User: A phenylalanine sits on a loop beside a run of serine-rich strands in my target, a DUF1433 domain-containing protein from Bacillus. How does my 94-residue minibinder meet that site?

Target: MILAIIMGGYLVNNDNEKTIQEEEIKKKAEEYTVKYLKEKHNLDVTITGSRFAPANFQTVFVSGYVTNDKNKTFSVDVEYANNYHISSISSSWDISDNK

Starting binder: DELLEKLKKLLIEMVEDVLESFGGKYDFDELYEEMEEKFEDIIEEYPEFKKNKEEGRKYLLALYNHIVLLQENGVPFTPKNVSKMFKNVLKNIQ

Structure prediction before any mutation:
């Protein structure tokens, strides 16, 4: 029933397509954040969520905490239109201690 | 370098003023809109920052996200405590 699925998806408005694309962007931003914090800071983290920054920044904020240390919270700026470059890390502790 | 440091200082001072005017409880959309409006005022007042507008927008976003993190964690805002935190945030921007 591939043709029926394609036609059903074709009838979906642009808002649904944008929502699916946005969820994929957020998922990738979360994956890049986990990888970056592990590779750069040797941290194992638990992602709690992600959200788009205000318009015109092409950025997702990815939030979470260090696994098994919920007092160590963070939020990362991920520039999804710039190869998911992480431009800023906000954290409740001095993350430079984890190099 | 000297110009970017002046911009960082102006942005921190602007954000402190905005937070003080909101009285410690924020609708984040309203907070961001006020911060962006004041940022544009800075660029208008100091045209020498026009070439650094994109860097300034990254600073603005990093400060905004840090405020969101602090409020979600229930960290109280005092002017002294906040100024040091903002300096650290902007020091580490990539």

Advisor: Mostly through its third helix. Binder Y32, R57, L61 and Y64 gather around target P54, F57 and F61, while binder N65, H66, L69 and the terminal Q94 lie against the strands. Every structure and binding outcome here is computed rather than measured. Each variant is made from, and compared with, the best design so far, called the reference.

User: Do the binder swaps Y32→I, R57→E, Y64→P and L69→Y improve binding?

Advisor: No, a large regression is predicted. The original side chains cover target P54, F57, F61 and the strands around F74, and the variant cannot be placed reliably. Proline may disrupt the third helix, but no swap can be singled out.

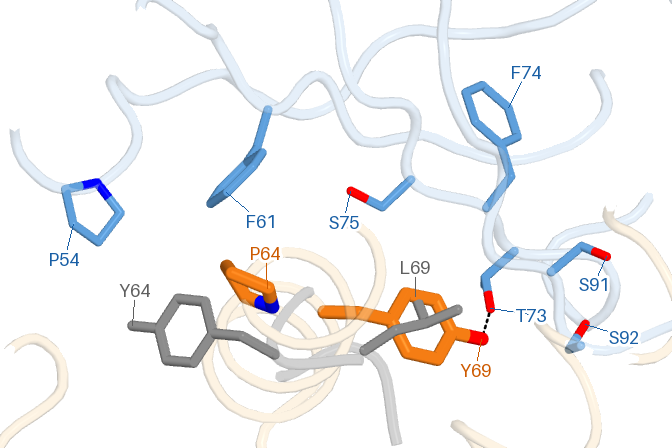
Binder L69→Y and Y64→P, old side chains gray and new ones orange, with target residues including P54, F61 and F74 in blue. Each close-up shows one of several predicted models, with close polar atoms joined by dashes; the text follows the consensus of the predictions, so the two can differ.

User: My colleague thinks a variant with A62→I, V68→D, N92→H and Q94→E binds more poorly. Is that true?

Advisor: Yes, far more poorly in the prediction, with no dependable binding position. Binder A62, V68 and N92 only graze the target, whereas Q94 hydrogen-bonds to target Y36 and the S87 backbone. Added bulk or charge may fit badly, but the cause is unresolved.

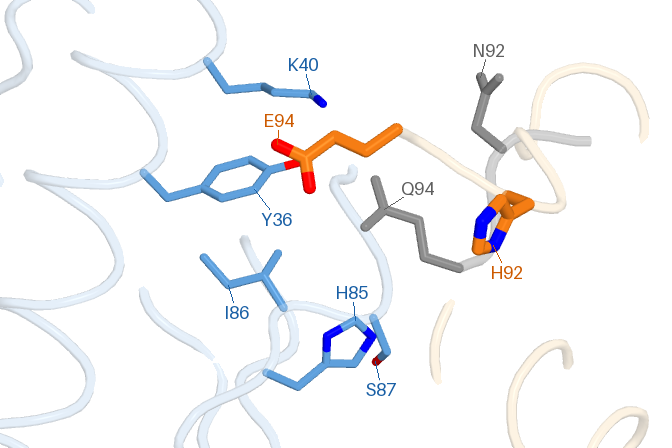
Binder Q94→E and N92→H, overlaid on the reference pose, with target Y36, H85 and S87.

User: Do R57→F, L61→K, Y64→N and Q94→H make the binder stickier?

Advisor: No, it is predicted to be much less sticky, and no convincing complex emerges. Binder L61 nestles among target A53, F57, T59 and F61. Lysine would bring charge into that largely nonpolar patch, one plausible problem among several.

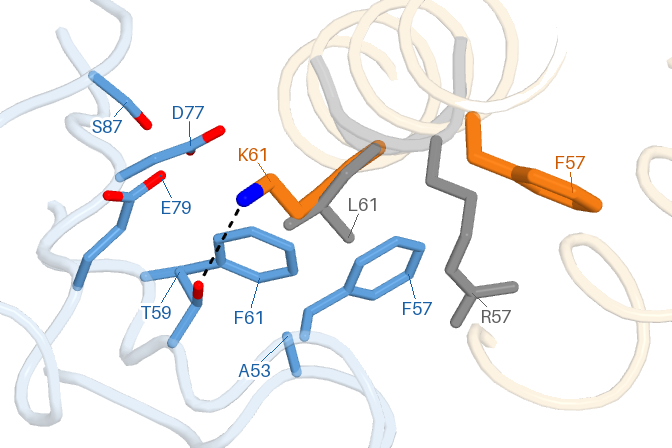
Binder L61→K and R57→F with target A53, F57, T59 and F61.

User: Good or bad for binding: R57→Q with Y64→Q?

Advisor: Bad, as modelled. Binder R57 rests on target F57, and binder Y64 on target P54 and F61; neither glutamine keeps a lasting contact. The binder shifts, its H66 reaching target T73 and F74 while its Y32 leaves the loop. The original pair probably helps anchor it there.

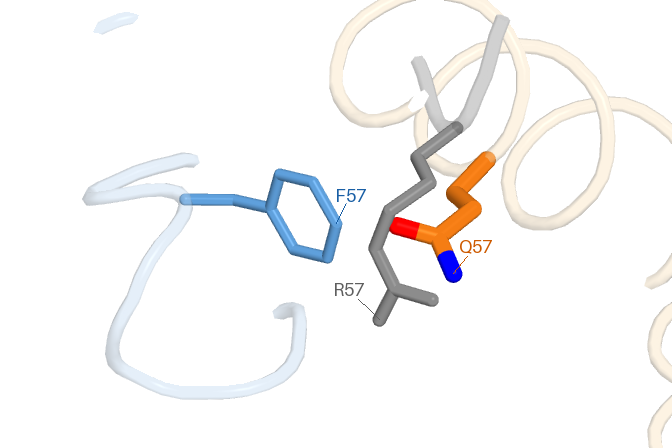
Binder R57→Q beside target F57, with the old binder overlaid on the new pose.

User: What's the effect of Y32→F, H66→F, L69→I and E72→R?

Advisor: Negative, and strongly so in the prediction. Phenylalanine cannot make binder H66's side-chain hydrogen bond to target S90, and arginine would put positive charge near target R51. Without a trustworthy pose, both explanations are guesses.

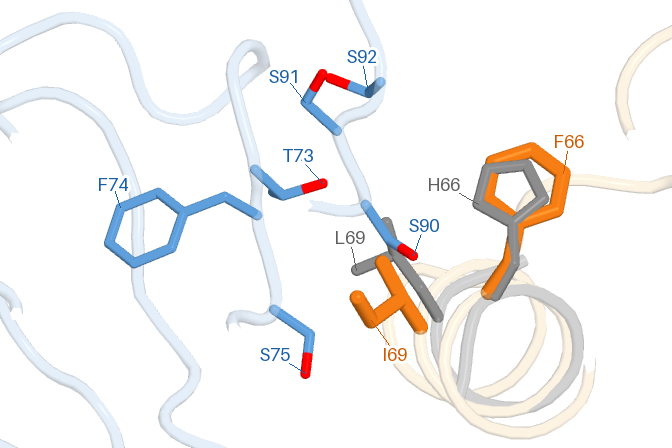
Binder L69→I and H66→F, overlaid on the reference pose, with target T73, F74 and S90.

User: Quick check on Y32→M with N81→I: gain, loss, or wash?

Advisor: A predicted loss. Methionine touches target P54 and F57 as tyrosine does, and binder position 81 makes no lasting contact either way. The contacts leave this result unexplained.

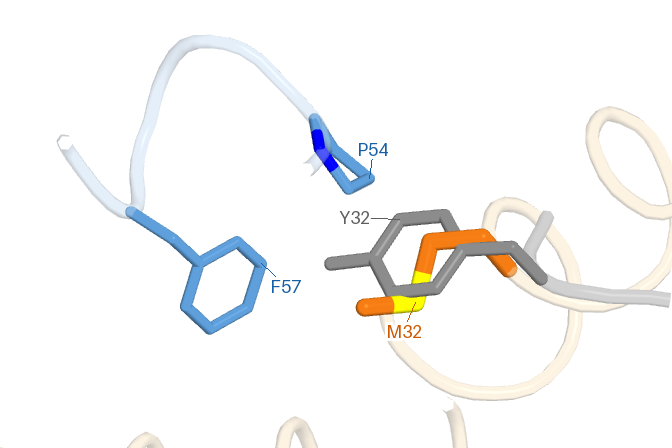
Binder Y32→M with target P54 and F57.

User: Is I93→N with Q94→W an improvement?

Advisor: No, a computed regression. Asparagine gives up isoleucine's light touch on target S87 and S88, and tryptophan loses glutamine's hydrogen bonds to target Y36 and the S87 backbone. New links from binder N88 and K91 to target S91 and D94 apparently fail to compensate.

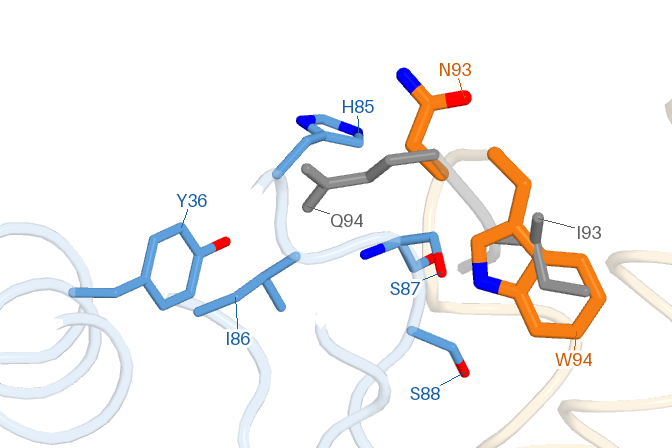
Binder Q94→W and I93→N with target Y36, S87 and S88.

User: My colleague expects F28→E with N88→M to weaken binding. Does it?

Advisor: No, predicted binding is stronger, and this variant replaces the starting design as the reference. Neither old residue steadily touches the target. Now binder E28 forms a salt bridge with target R51, and the flexible, nonpolar binder M88 lies against target W93 and D94. Either addition could account for the gain.

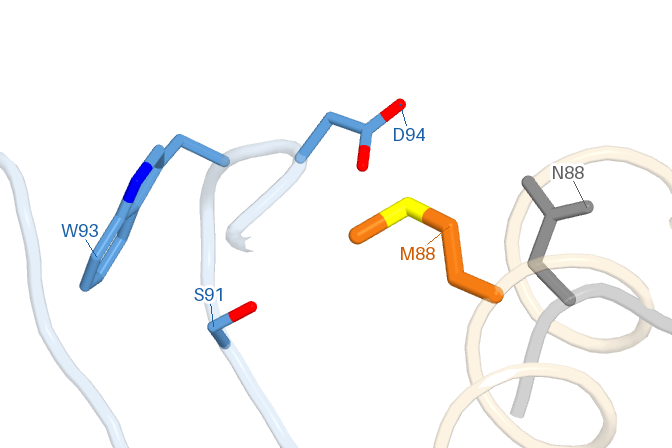
Binder N88→M with target S91, W93 and D94.

User: Does H66→Q make the binder stickier?

Advisor: Yes, stickier by prediction, so the swap is kept. Histidine touches and hydrogen-bonds to target S90. Glutamine stays against S90, with a backbone hydrogen bond there, and also bonds to the target's S91 backbone. Nearby, binder N65 gains a bond to the backbone of target S75. A flexible amide seems to suit these strands.

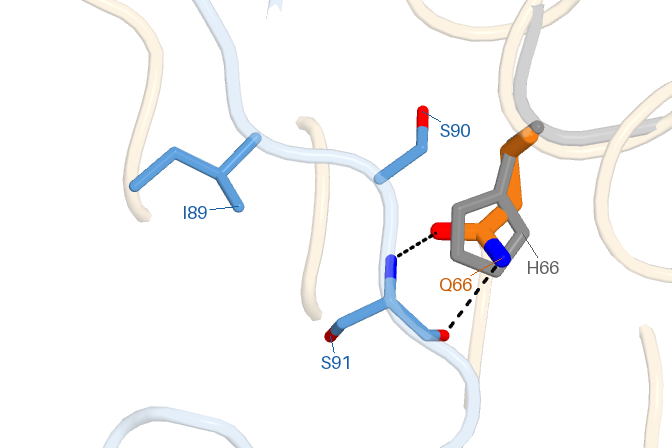
Binder H66→Q with target I89, S90 and S91.

User: V68→E with N92→D: good or bad?

Advisor: Very bad for predicted binding. Binder E68 forms a salt bridge with target R51, which valine only brushes, but binder E28 loses its own. Binder D92 also drops asparagine's faint contact with target S87. The glutamates may compete for the same arginine, though the aspartate could share the blame.

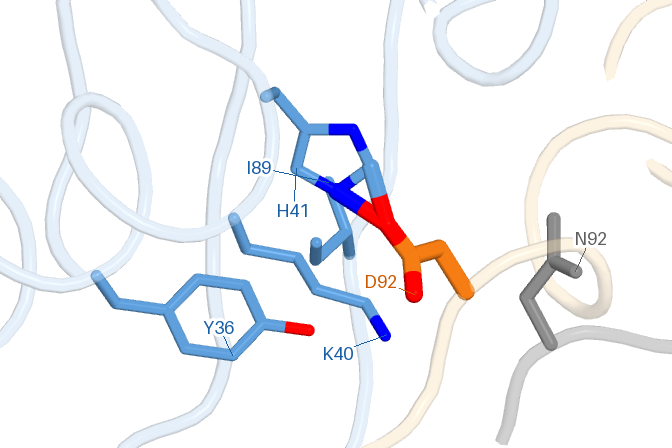
Binder N92→D with target Y36, K40, H41 and I89.

User: What's the effect of Y32→T?

Advisor: Negative, as computed. Tyrosine spreads across target P54, A55 and F57, while threonine hardly reaches P54. It is probably too short to cover the loop.

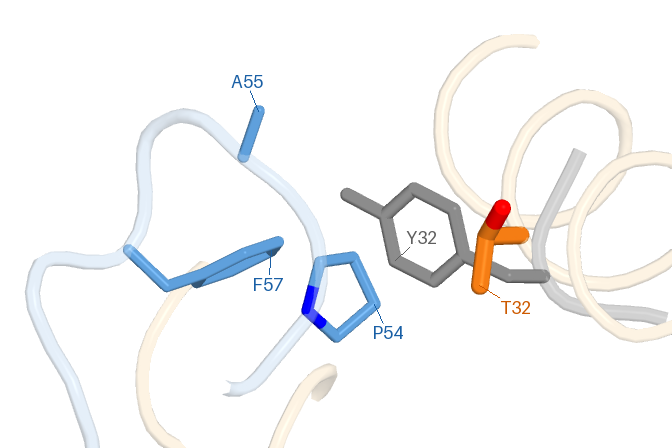
Binder Y32→T with target P54, A55 and F57.

User: Gain, loss, or wash for L69→R?

Advisor: A modelled loss. Leucine spans target T73, F74, S90 and S91. Arginine hydrogen-bonds to T73 and the F74 backbone but leaves S90 and S91. The pose shifts, and binder Q66 loses its bond to the target's S91 backbone. Despite some new contacts with target R51, the arginine seems too long for this spot.

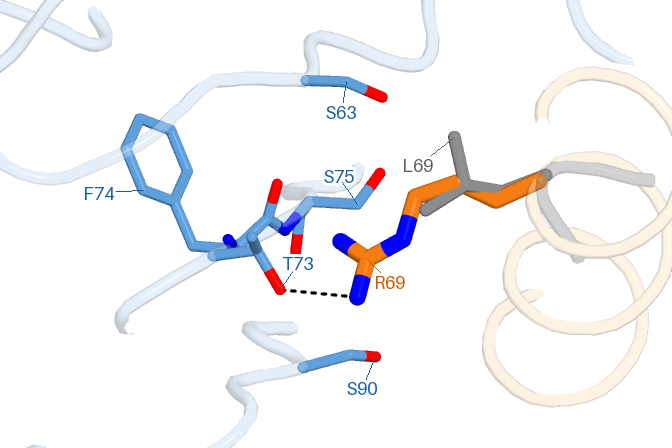
Binder L69→R with target T73, F74 and S75, the old binder overlaid on the new pose.

User: Do L69→H, F86→L, V89→T and I93→F improve binding?

Advisor: Yes, a large improvement is predicted, and all four join the reference. Binder H69 keeps leucine's packing, extends it to target S75 and S92, and hydrogen-bonds to target T73 and the T73 and F74 backbone. A compact polar ring plausibly suits this hydroxyl-rich surface.

Binder F93 settles on target S87 and S88, which isoleucine only skims, while binder positions 86 and 89 still make little or no contact. Elsewhere, binder E72 gains a salt bridge to target R51, and binder N73 loses its bond to target T73. No single swap can take the credit.

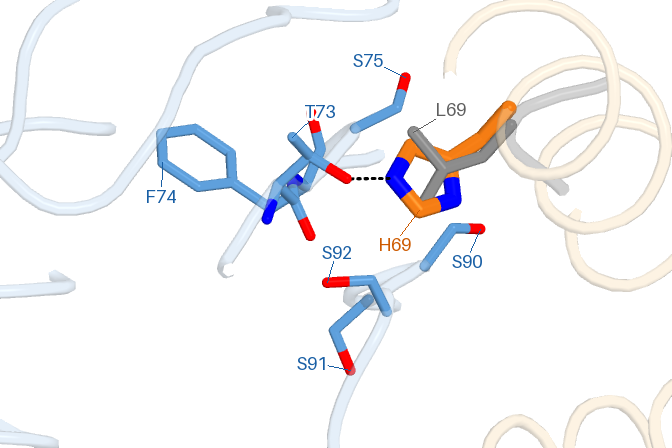
Binder L69→H with target T73, F74, S75 and S90 to S92.

User: Is my colleague correct that Y32→D, R57→L, N65→V and F93→H weaken binding?

Advisor: Yes, predicted binding is far weaker, with no reliable pose. Valine cannot reproduce binder N65's side-chain hydrogen bonds to target S75 and D77, and aspartate seems a poor substitute for tyrosine against the target loop. Their shares of the damage are unknown.

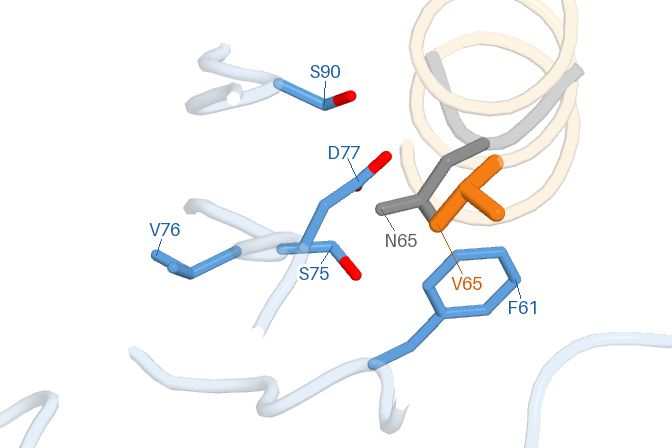
Binder N65→V, overlaid on the reference pose, with target F61, S75 and D77.

User: Does Y32→W make it stickier?

Advisor: No, it is expected to be about equally sticky, so tyrosine stays. Tryptophan still covers target P54 and F57, though it misses A55, and binder M85 loses contact with target S92. Another broad ring appears to be an adequate stand-in.

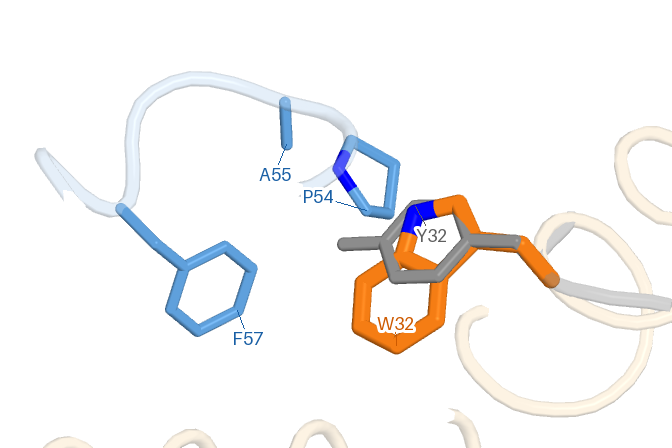
Binder Y32→W with target P54, A55 and F57.

User: Good or bad: R57→H with L61→W?

Advisor: Very bad, according to the prediction. Histidine still meets target F57, and tryptophan keeps leucine's partners except target T59, but binder Y32 loses its hold on target F57. The larger ring may crowd the patch, although such modest contact changes hardly explain so large a drop.

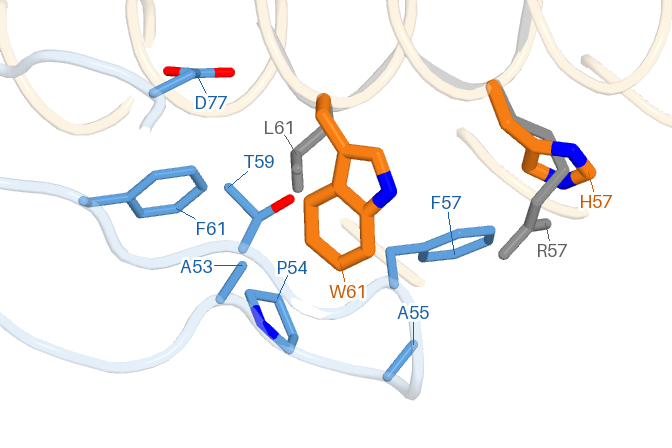
Binder L61→W and R57→H with target P54, F57, T59 and F61.

User: Which design comes out best, and what does this target want?

Advisor: The one carrying F28→E, H66→Q, L69→H, F86→L, N88→M, V89→T and I93→F, which is predicted to bind far better than the start, with a confidently modelled interface.

Final binder: DELLEKLKKLLIEMVEDVLESFGGKYDEDELYEEMEEKFEDIIEEYPEFKKNKEEGRKYLLALYNQIVHLQENGVPFTPKNVSKMLKMTLKNFQ

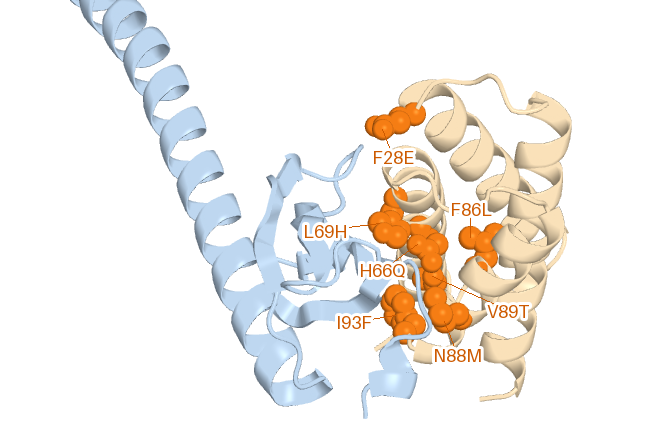
The final complex, target pale blue and binder pale orange, with side chains that differ from the start as orange spheres.

Around target P54, F57 and F61, the predictions favor close packing: tyrosine or tryptophan at binder position 32, with R57, L61 and Y64 retained. Along the target strands, they favor modestly sized hydrogen-bonding side chains, namely binder N65, Q66 and H69, of which only Q66 shows its benefit in isolation.

At the edges, the favored design pairs binder E28 and E72 with target R51, and binder K58 with target E79. It also sets binder M88 against target W93, and binder F93 and Q94 against target S87.

The predictions argue against a short side chain like threonine at binder position 32 and against arginine at 69. More tentatively, since these swaps come in groups, they discourage proline in the third helix, charge or extra bulk at 61, tryptophan at 94, and further acidic residues at 68 and 92.